The target is the AAA-associated domain-containing protein from Burkholderia.

Target sequence: KLVDDIYAKMTARQTGEATKKGLELGSWLPRVSTNLMAGLIETLAMAPYHGRADMPEIARSLHLEVDELFPIAEVLQHLGFADVREGDVFLTPPARVFAEFGTQERKLMFADHLLKHVPLAARIRKVLNERPGHRAPRVRFEQELEDFLSDEAAEETLDAVIDWGRYGEVFSYNDKTEVFSLEDVES

Starting minibinder sequence: QSFEEFLEYARKKFERFKEKFKENGDYDEEEKYYFAYLLVQMFYDDFPDDISEEELEEFEELLAEFLQ

In silico complex, binder last:
Amino acid sequence: KLVDDIYAKMTARQTGEATKKGLELGSWLPRVSTNLMAGLIETLAMAPYHGRADMPEIARSLHLEVDELFPIAEVLQHLGFADVREGDVFLTPPARVFAEFGTQERKLMFADHLLKHVPLAARIRKVLNERPGHRAPRVRFEQELEDFLSDEAAEETLDAVIDWGRYGEVFSYNDKTEVFSLEDVES
Amino acid sequence: QSFEEFLEYARKKFERFKEKFKENGDYDEEEKYYFAYLLVQMFYDDFPDDISEEELEEFEELLAEFLQ
């Protein structure tokens, strides 16, 4: 019915947009915190920006250098929350909606975007689902990334995706054992 | 979370959305539809098993009103 139609239409649309944005499994990703991402979205969504601003203006508002801002904007673009064009940052419709909700709803949106736009995140989730114990060591994915990236870049990329996956609750990760799992996510 | 609590939550969010976007003078059908989509995701996540036909009609009526 209407609920089913909305769900099917938007799921297909988001999947199509993720395909167009084109990150690959071996793409390097900077370790941008979800707090910085949410902060940038919130800042841009409010007056005076109303969803759009140039980078120098945003940088001044957030007390950042443009070099510090660019990785945040770039990750938001990868995740489908922003478009960066001609020195301007534009929030996408999902990001405008993200700004209107609280923590739990934001995690739901973030998880959806993470799994659709970031192949490494989807890869980790898939491997965990396929394993009988639903666990996999960090090194399993680190070694896979090292086919494409230096050791240091692979570590940074994996650390980023761990942070994002924890926030979105798409998997669990134990810092001491360095093991991914679905303990709190299996349903 | 009961369905009645969800429905009241959704109603309040739709009212807030309509107020904010009317005040901006910047109507965007895509943002409106995405807002509805998020609440539909929550609906499927929270009530996967059983919702009466009457309860479903209540939520769809709210969605239809919002999307006009």
């Amino acid at each position: 019915k209407l609920v089913d139609d909305i769900y099917a239409k938007m799921t297909a649309r988001q999947t199509g947009e993720a395909t167009k944005k084109g990150l690959e499994l071996g793409s390097w990703l900077p370790r941008v915190s979800t707090n910085l991402m949410a902060g940038l979205i919130e800042t841009l969504a409010m007056a005076p920006y109303h969803g759009r601003a140039d980078m120098p203006e945003i940088a001044r508002s957030l007390h950042l250098e443009v070099d510090e801002l660019f990785p945040i904007a770039e990750v938001l673009q990868h995740l489908g929350f922003a478009d960066v064009r001609e020195g301007d940052v534009f929030l996408t419709p999902p990001a405008r909606v993200f700004a209107e909700f609280g923590t739990q709803e934001r995690k739901l949106m973030f998880a959806d975007h993470l799994l659709k736009h970031v192949p490494l995140a989807a890869r980790i989730r898939k491997v965990l689902n396929e394993r009988p114990g639903h666990r996999a060591p960090r090194v399993r994915f680190e070694q896979e990334l090292e086919d494409f990236l230096s050791d240091e870049a692979a570590e940074e990329t994996l650390d980023a995706v761990i942070d994002w996956g924890r926030y979105g609750e798409v998997f669990s990760y134990n810092d001491k054992t360095e093991v991914f799992s679905l303990e709190d996510v299996e349903s | 979370q009961s369905f009645e609590e969800f429905l009241e939550y959704a109603r309040k969010k739709f009212e807030r959305f309509k107020e904010k976007f009317k005040e901006n003078g910047d109507y965007d059908e895509e943002e409106k539809y995405y807002f509805a989509y998020l609440l539909v995701q929550m609906f499927y996540d929270d009530f996967p098993d059983d919702i009466s036909e009457e309860e479903l009609e209540e939520f769809e009526e709210l969605l239809a009103e919002f999307l006009q």

All structures and binding outcomes described here came from computation, and none was measured.

## Mutant 1: position 45

Changing the binder's Asp45 to His, on helix 2, was predicted to stabilize the complex greatly. Aspartate had only grazed the target's Leu108, whereas histidine packed against it, and a ring probably suited that nonpolar neighbor better than a short, charged side chain. Nearby, the binder's Gln41 also reached Leu108 and its Tyr37 gained a hydrogen bond to the target's Asp112, although a salt bridge to the target's Arg13 was lost. This mutant became the parent.

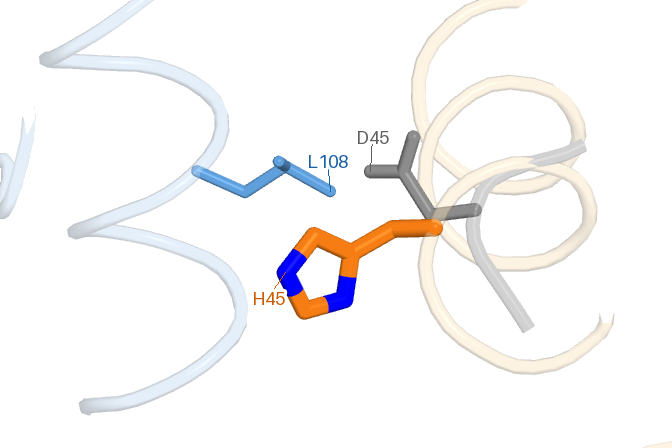
Asp45 to His beside the target's Leu108, with the old side chain in gray, the new one in orange and target residues in blue. Dashes in these pictures mark polar contacts in a single prediction; the description keeps to bonds found in a majority of the models.

## Mutant 2: position 63

With Leu63 changed to Ala on helix 3, the binder ranked far below the parent. Leucine had rested on the target's Ile6, but alanine made only faint contact with Leu2, and the binder's Phe43 lost touch with the target's Val3. A methyl group was probably too small to fill this hydrophobic patch. Leu63 stayed.

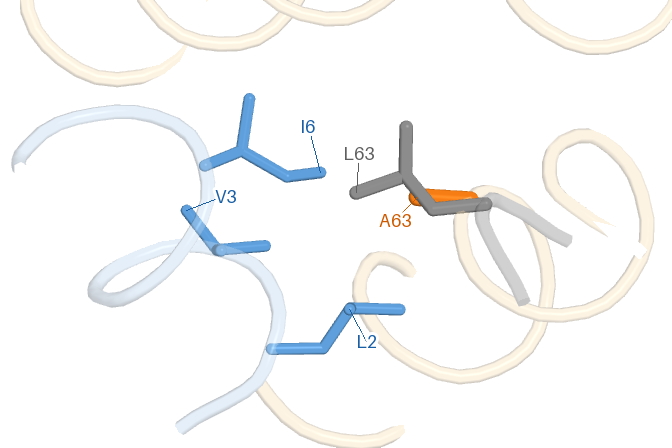
Leu63 to Ala, with the target's Leu2, Val3 and Ile6.

## Mutant 3: positions 20 and 34

Lys20 to Asn and Tyr34 to Leu together gave what was expected to be a much weaker binder. In the parent, Lys20 on helix 1 formed a salt bridge with the target's Glu100, while Tyr34 on helix 2 lay against Met10, Pro93 and Val97. The mutant could not be placed reliably on the target. Losing the charge, the ring or both could have been responsible, and neither change was kept.

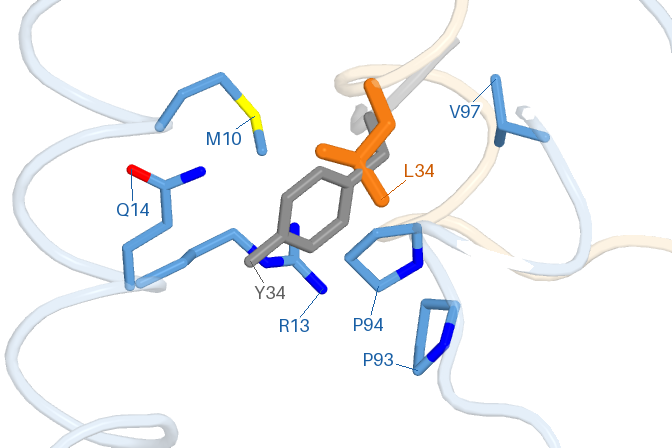
Tyr34 to Leu, with target residues including Met10, Pro93, Pro94 and Val97.

## Mutant 4: position 38

The next mutant, Leu38 to His on helix 2, ranked higher than the parent. Histidine preserved leucine's packing against the target's Phe101 and Met109 and added a hydrogen bond to the backbone of Glu105. A flat ring with polar nitrogens may have suited a site offering both nonpolar side chains and exposed backbone. Other contacts shifted too, so the new bond was not necessarily the cause. His38 was carried forward.

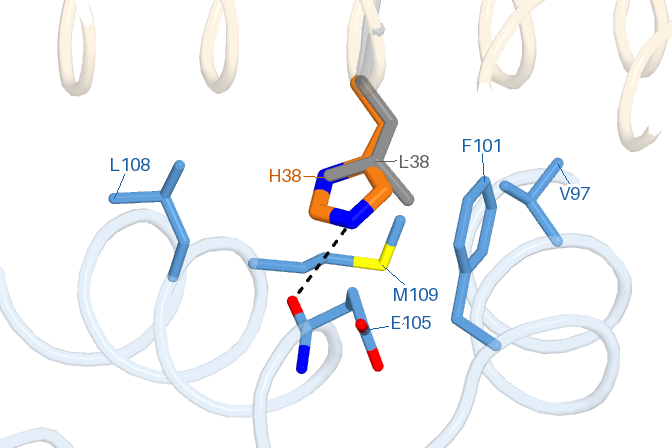
Leu38 to His, with target residues including Phe101, Glu105 and Met109.

## Mutant 5: position 17

Phe17 to Leu, on helix 1, was predicted to destabilize the complex severely. Neither residue touched the target consistently, so direct contacts did not explain the result. However, the binder's Tyr27 and Phe35 lost contact with the target's Glu100, and its Glu31 with Pro93. The phenylalanine may have braced these residues from within the binder, and it was retained.

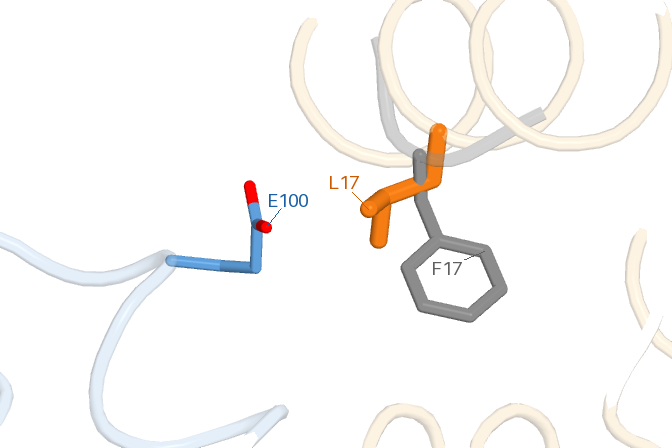
Phe17 to Leu, with the target's Glu100.

## Mutant 6: position 56

A much weaker binder was expected from changing Leu56 to Asp on helix 3. Leucine had packed against the target's Val3, and with aspartate no dependable binding arrangement emerged. A carboxylate is costly to shield from water, which probably made it a poor fit for this hydrophobic spot. The change was dropped.

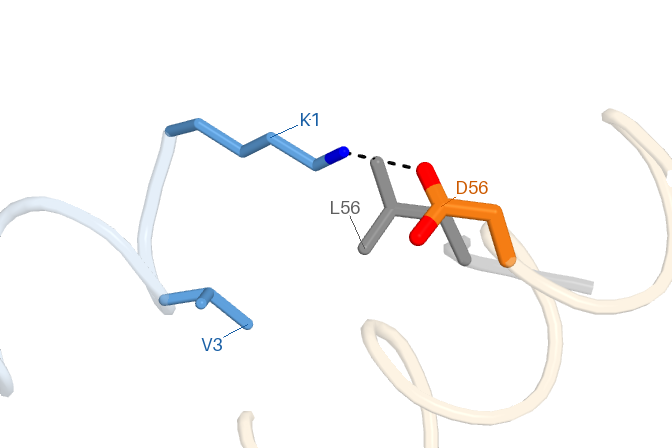
Leu56 to Asp, with the target's Lys1 and Val3.

## Mutant 7: position 35

Changing Phe35 to Met on helix 2 left the ranking essentially unchanged. Methionine touched the same target residues as phenylalanine had: Val97, Glu100 and Phe101. The site appeared to accept a flexible nonpolar chain as readily as a ring. With nothing gained, the parent kept Phe35.

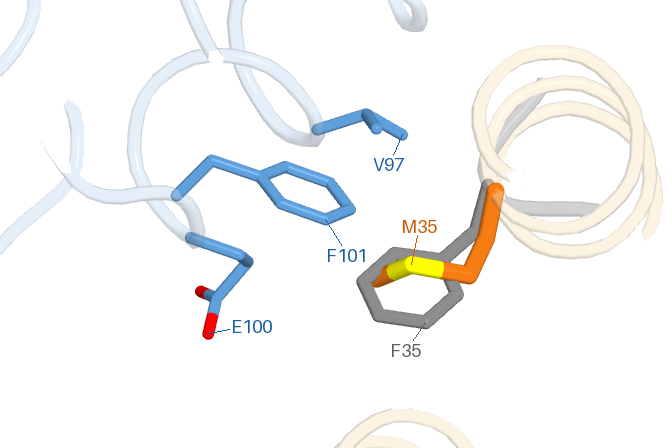
Phe35 to Met, with the target's Val97, Glu100 and Phe101.

## Mutant 8: position 37

Tyr37 to Met, also on helix 2, ranked far lower than the parent. Tyrosine had packed against the target's Tyr7, Met10 and Thr11 and hydrogen-bonded to Thr11 and Lys116. The mutant's position on the target was uncertain. Methionine offered neither a broad ring nor a hydroxyl, and either loss might have mattered. Tyr37 remained.

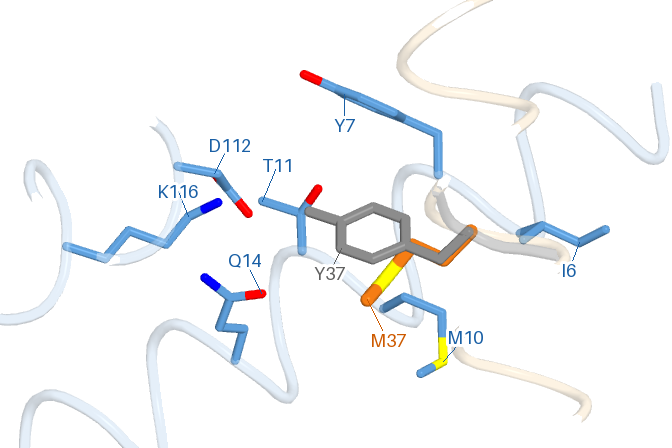
Tyr37 to Met, laid onto the parent's pose, with target residues including Tyr7, Met10, Thr11 and Lys116.

## Mutant 9: positions 13 and 38

The binder's Lys13 to Gln, combined with His38 to Phe, was predicted to leave the complex about as stable as before. Gln13 still touched the target's Phe101 but lost lysine's hydrogen bond to the Glu100 backbone, which the binder's Arg16 took over. Phe38 gave up the bond to the Glu105 backbone while packing against Phe101, Glu105, Leu108 and Met109. Broader packing may have offset that loss, although the two changes could have masked each other. Neither was adopted.

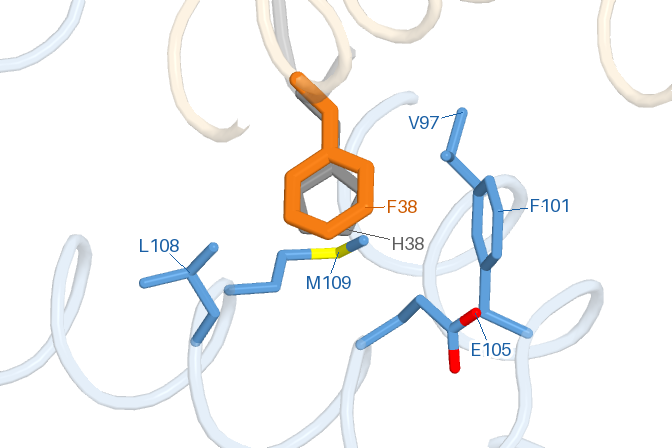
His38 to Phe, with target residues including Phe101, Glu105, Leu108 and Met109.

## Mutant 10: positions 31 and 33

Two changes on helix 2, Glu31 to Ile and Tyr33 to Glu, yielded a binder expected to be stronger than the parent. Ile31 gave up a salt bridge with the target's Arg96 but still packed against that residue and Pro93. Glu33 kept tyrosine's contact with the target's Met10 and added salt bridges to its Lys9 and Arg13. Both better nonpolar packing and better charge pairing were plausible reasons, and their contributions could not be separated. The double mutant became the parent.

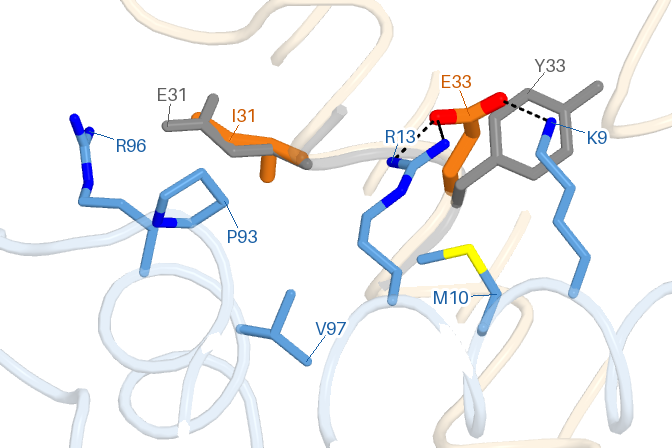
Glu31 to Ile and Tyr33 to Glu, with target residues including Lys9, Arg13, Pro93 and Arg96.

## Mutant 11: position 40

The prediction for Val40 to Trp, on helix 2, was a greatly destabilized complex. Valine had sat against the target's Ile6 and Tyr7, whereas tryptophan touched Val3 and Tyr7. Farther away, the binder's Tyr9 and Lys13 lost their packing on the target's Phe101. The large ring probably did not fit valine's space and shifted the binder, so Val40 was kept.

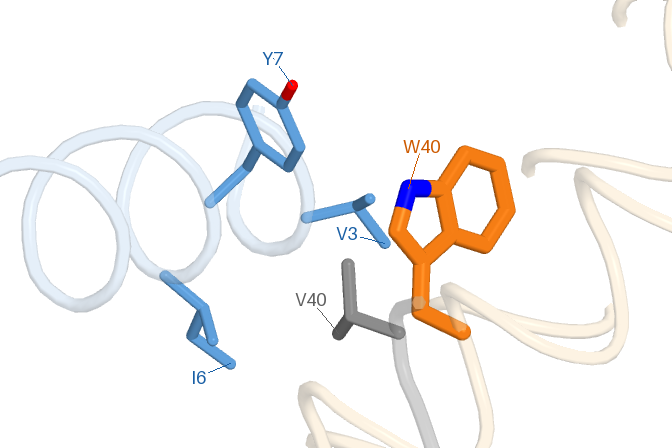
Val40 to Trp, with the target's Val3, Ile6 and Tyr7.

## Mutant 12: positions 13 and 34

Pairing the binder's Lys13 to Pro with Tyr34 to His produced a mutant that ranked much lower. Pro13 still touched the target's Phe101 but lost the hydrogen bond to the Glu100 backbone. His34 kept contact with the target's Met10, Pro93 and Pro94, lost Arg13 and gained a hydrogen bond to Gln14. Proline lacks the backbone hydrogen that helices rely on and may have distorted helix 1, though the smaller ring at 34 could also have contributed. Both changes were discarded.

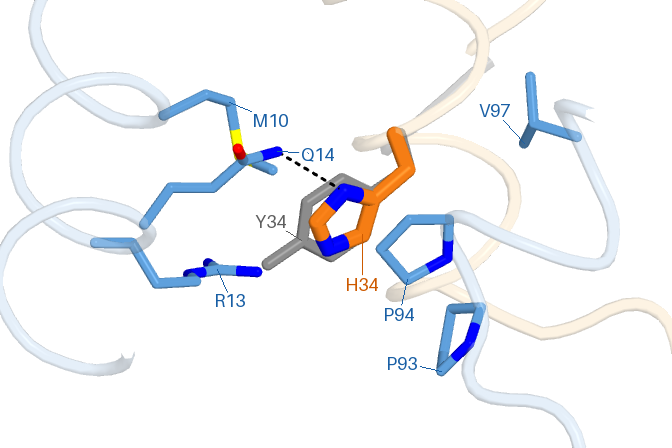
Tyr34 to His, with target residues including Met10, Arg13, Gln14, Pro93 and Pro94.

## Mutant 13: positions 34 and 63

The mutant carrying Tyr34 to Phe and Leu63 to Tyr was expected to be a far weaker binder. In the parent, Tyr34 lay against the target's Met10, Arg13, Pro93 and Pro94, and Leu63 against Ile6. No trustworthy placement was found for the mutant. Position 34 lost only a hydroxyl, while position 63 gained bulk and polarity that may have crowded the hydrophobic patch. Neither could be blamed alone, and the parent stood.

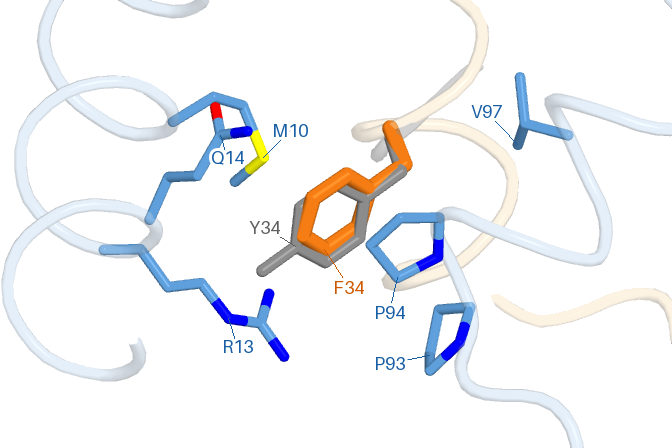
Tyr34 to Phe, with target residues including Met10, Arg13, Pro93 and Pro94.

## Mutant 14: position 44

After Tyr44 was changed to Arg on helix 2, the design ranked about level with the parent. Arginine kept the packing on the target's Tyr7 but lost the contact with Val3 and the hydrogen bond to Asp4. Those interactions apparently added little, or arginine's long chain compensated against Tyr7. The change was not taken up.

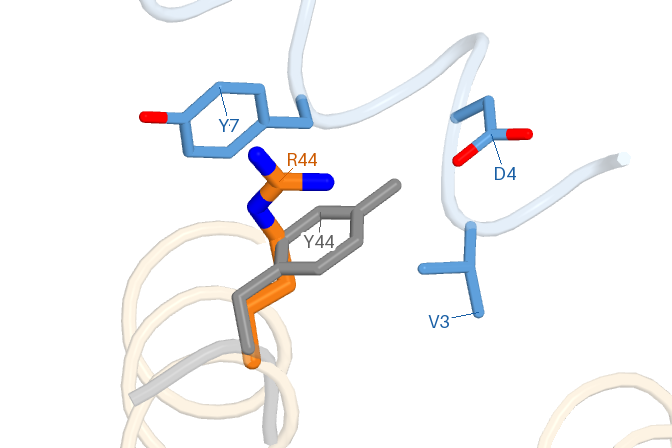
Tyr44 to Arg, with the target's Val3, Asp4 and Tyr7.

## Mutant 15: position 31

Ile31 to Asp was predicted to destabilize the complex sharply. Isoleucine had packed against the target's Pro93 and Arg96, and the mutant had no well-defined position on the target. Charge alone was an unlikely explanation, since glutamate had served here earlier. Aspartate is shorter, offers less nonpolar surface and forms helices less readily, any of which might have mattered. Ile31 stayed.

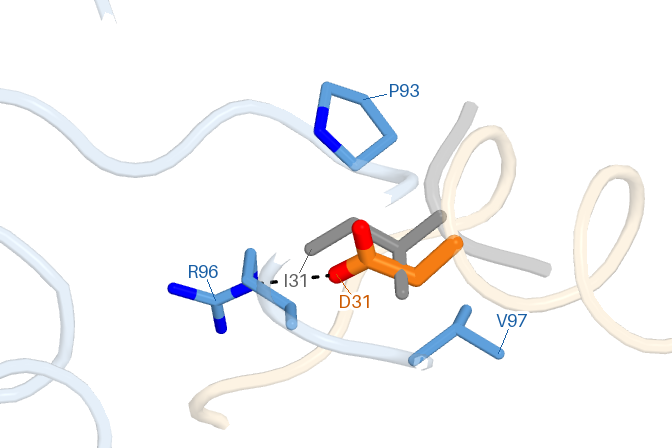
Ile31 to Asp, with the target's Pro93, Arg96 and Val97.

## Mutant 16: position 59

Phe59 to Leu, on helix 3, gave a binder expected to be about as strong as the parent. Phenylalanine had packed against the target's Val3, which leucine only brushed. Several other binder residues also touched Val3, perhaps making this contact dispensable. Phe59 was left in place.

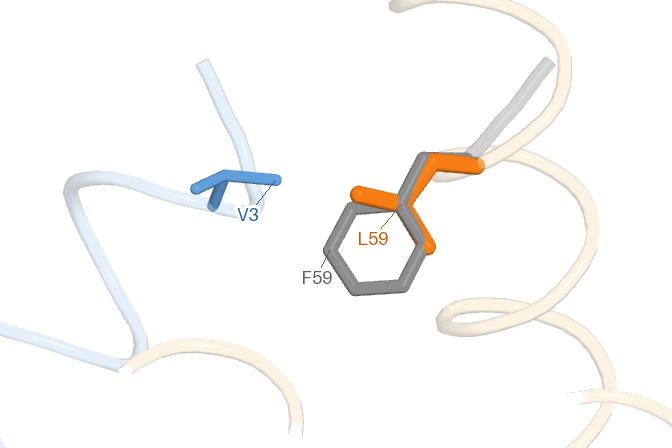
Phe59 to Leu, with the target's Val3.

## Mutant 17: positions 33 and 43

Changing Glu33 to Ala and Phe43 to Tyr, both on helix 2, made no clear difference to the ranking. Ala33 still touched the target's Met10 but lost the salt bridges to its Lys9 and Arg13, while Tyr43 made weaker contact with Val3 than phenylalanine had. Unless the changes offset each other, those salt bridges contributed little, which cautioned against crediting them for mutant 10. The parent was retained.

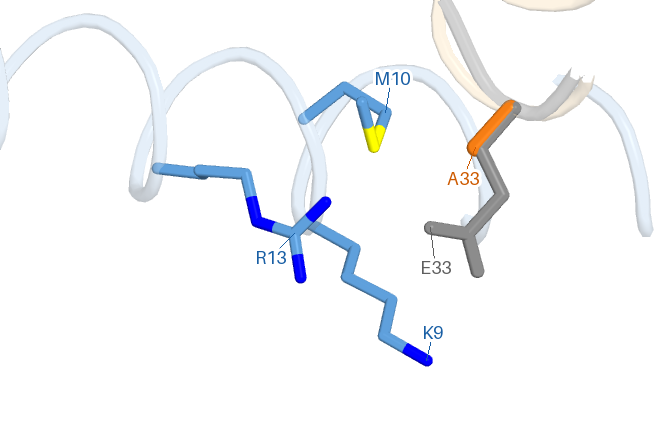
Glu33 to Ala, with the target's Lys9, Met10 and Arg13.

## The best design and what the predictions favored

Mutant 10 was the best design overall, carrying Glu31 to Ile, Tyr33 to Glu, Leu38 to His and Asp45 to His. It ranked far above the starting design, and its interface was modelled with confidence.

Final sequence: QSFEEFLEYARKKFERFKEKFKENGDYDEEIKEYFAYHLVQMFYHDFPDDISEEELEEFEELLAEFLQ

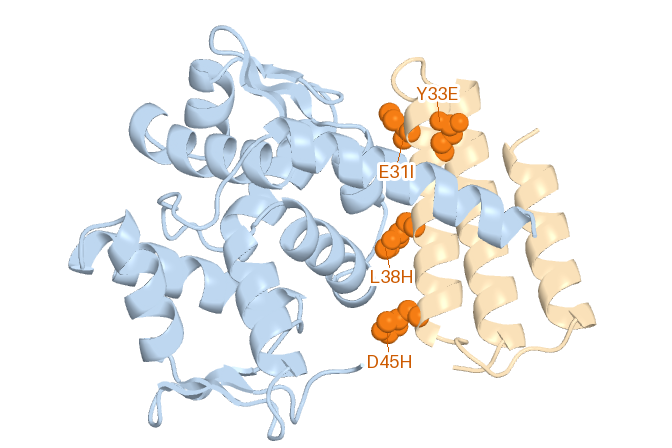
The final complex, with the target in pale blue, the binder in pale orange and side chains that differ from the start as orange spheres.

Helix 2 carried most of the interface. Along it, the predictions favored histidine over aspartate at 45, against the target's Leu108; a ring at 38, beside Phe101 and Met109; and tyrosine at 37, against Tyr7, Met10 and Thr11. They also favored compact valine at 40 and leucines at 56 and 63, covering the target's hydrophobic Val3 and Ile6, with Phe17 apparently supporting the binder from within. Ile31 with Glu33 was favored as a pair. Tyr34 looked worth keeping, although its poorly ranked replacements all came with a second change.

Binder positions 35, 44 and 59 tolerated the alternatives tried, as 33 and 43 did jointly. The predictions argued against aspartate at 31 or 56, tryptophan at 40, methionine at 37, alanine at 63, leucine at 17 and, less certainly, proline within helix 1. Overall, they favored well-fitted nonpolar and ring contacts more consistently than additional salt bridges.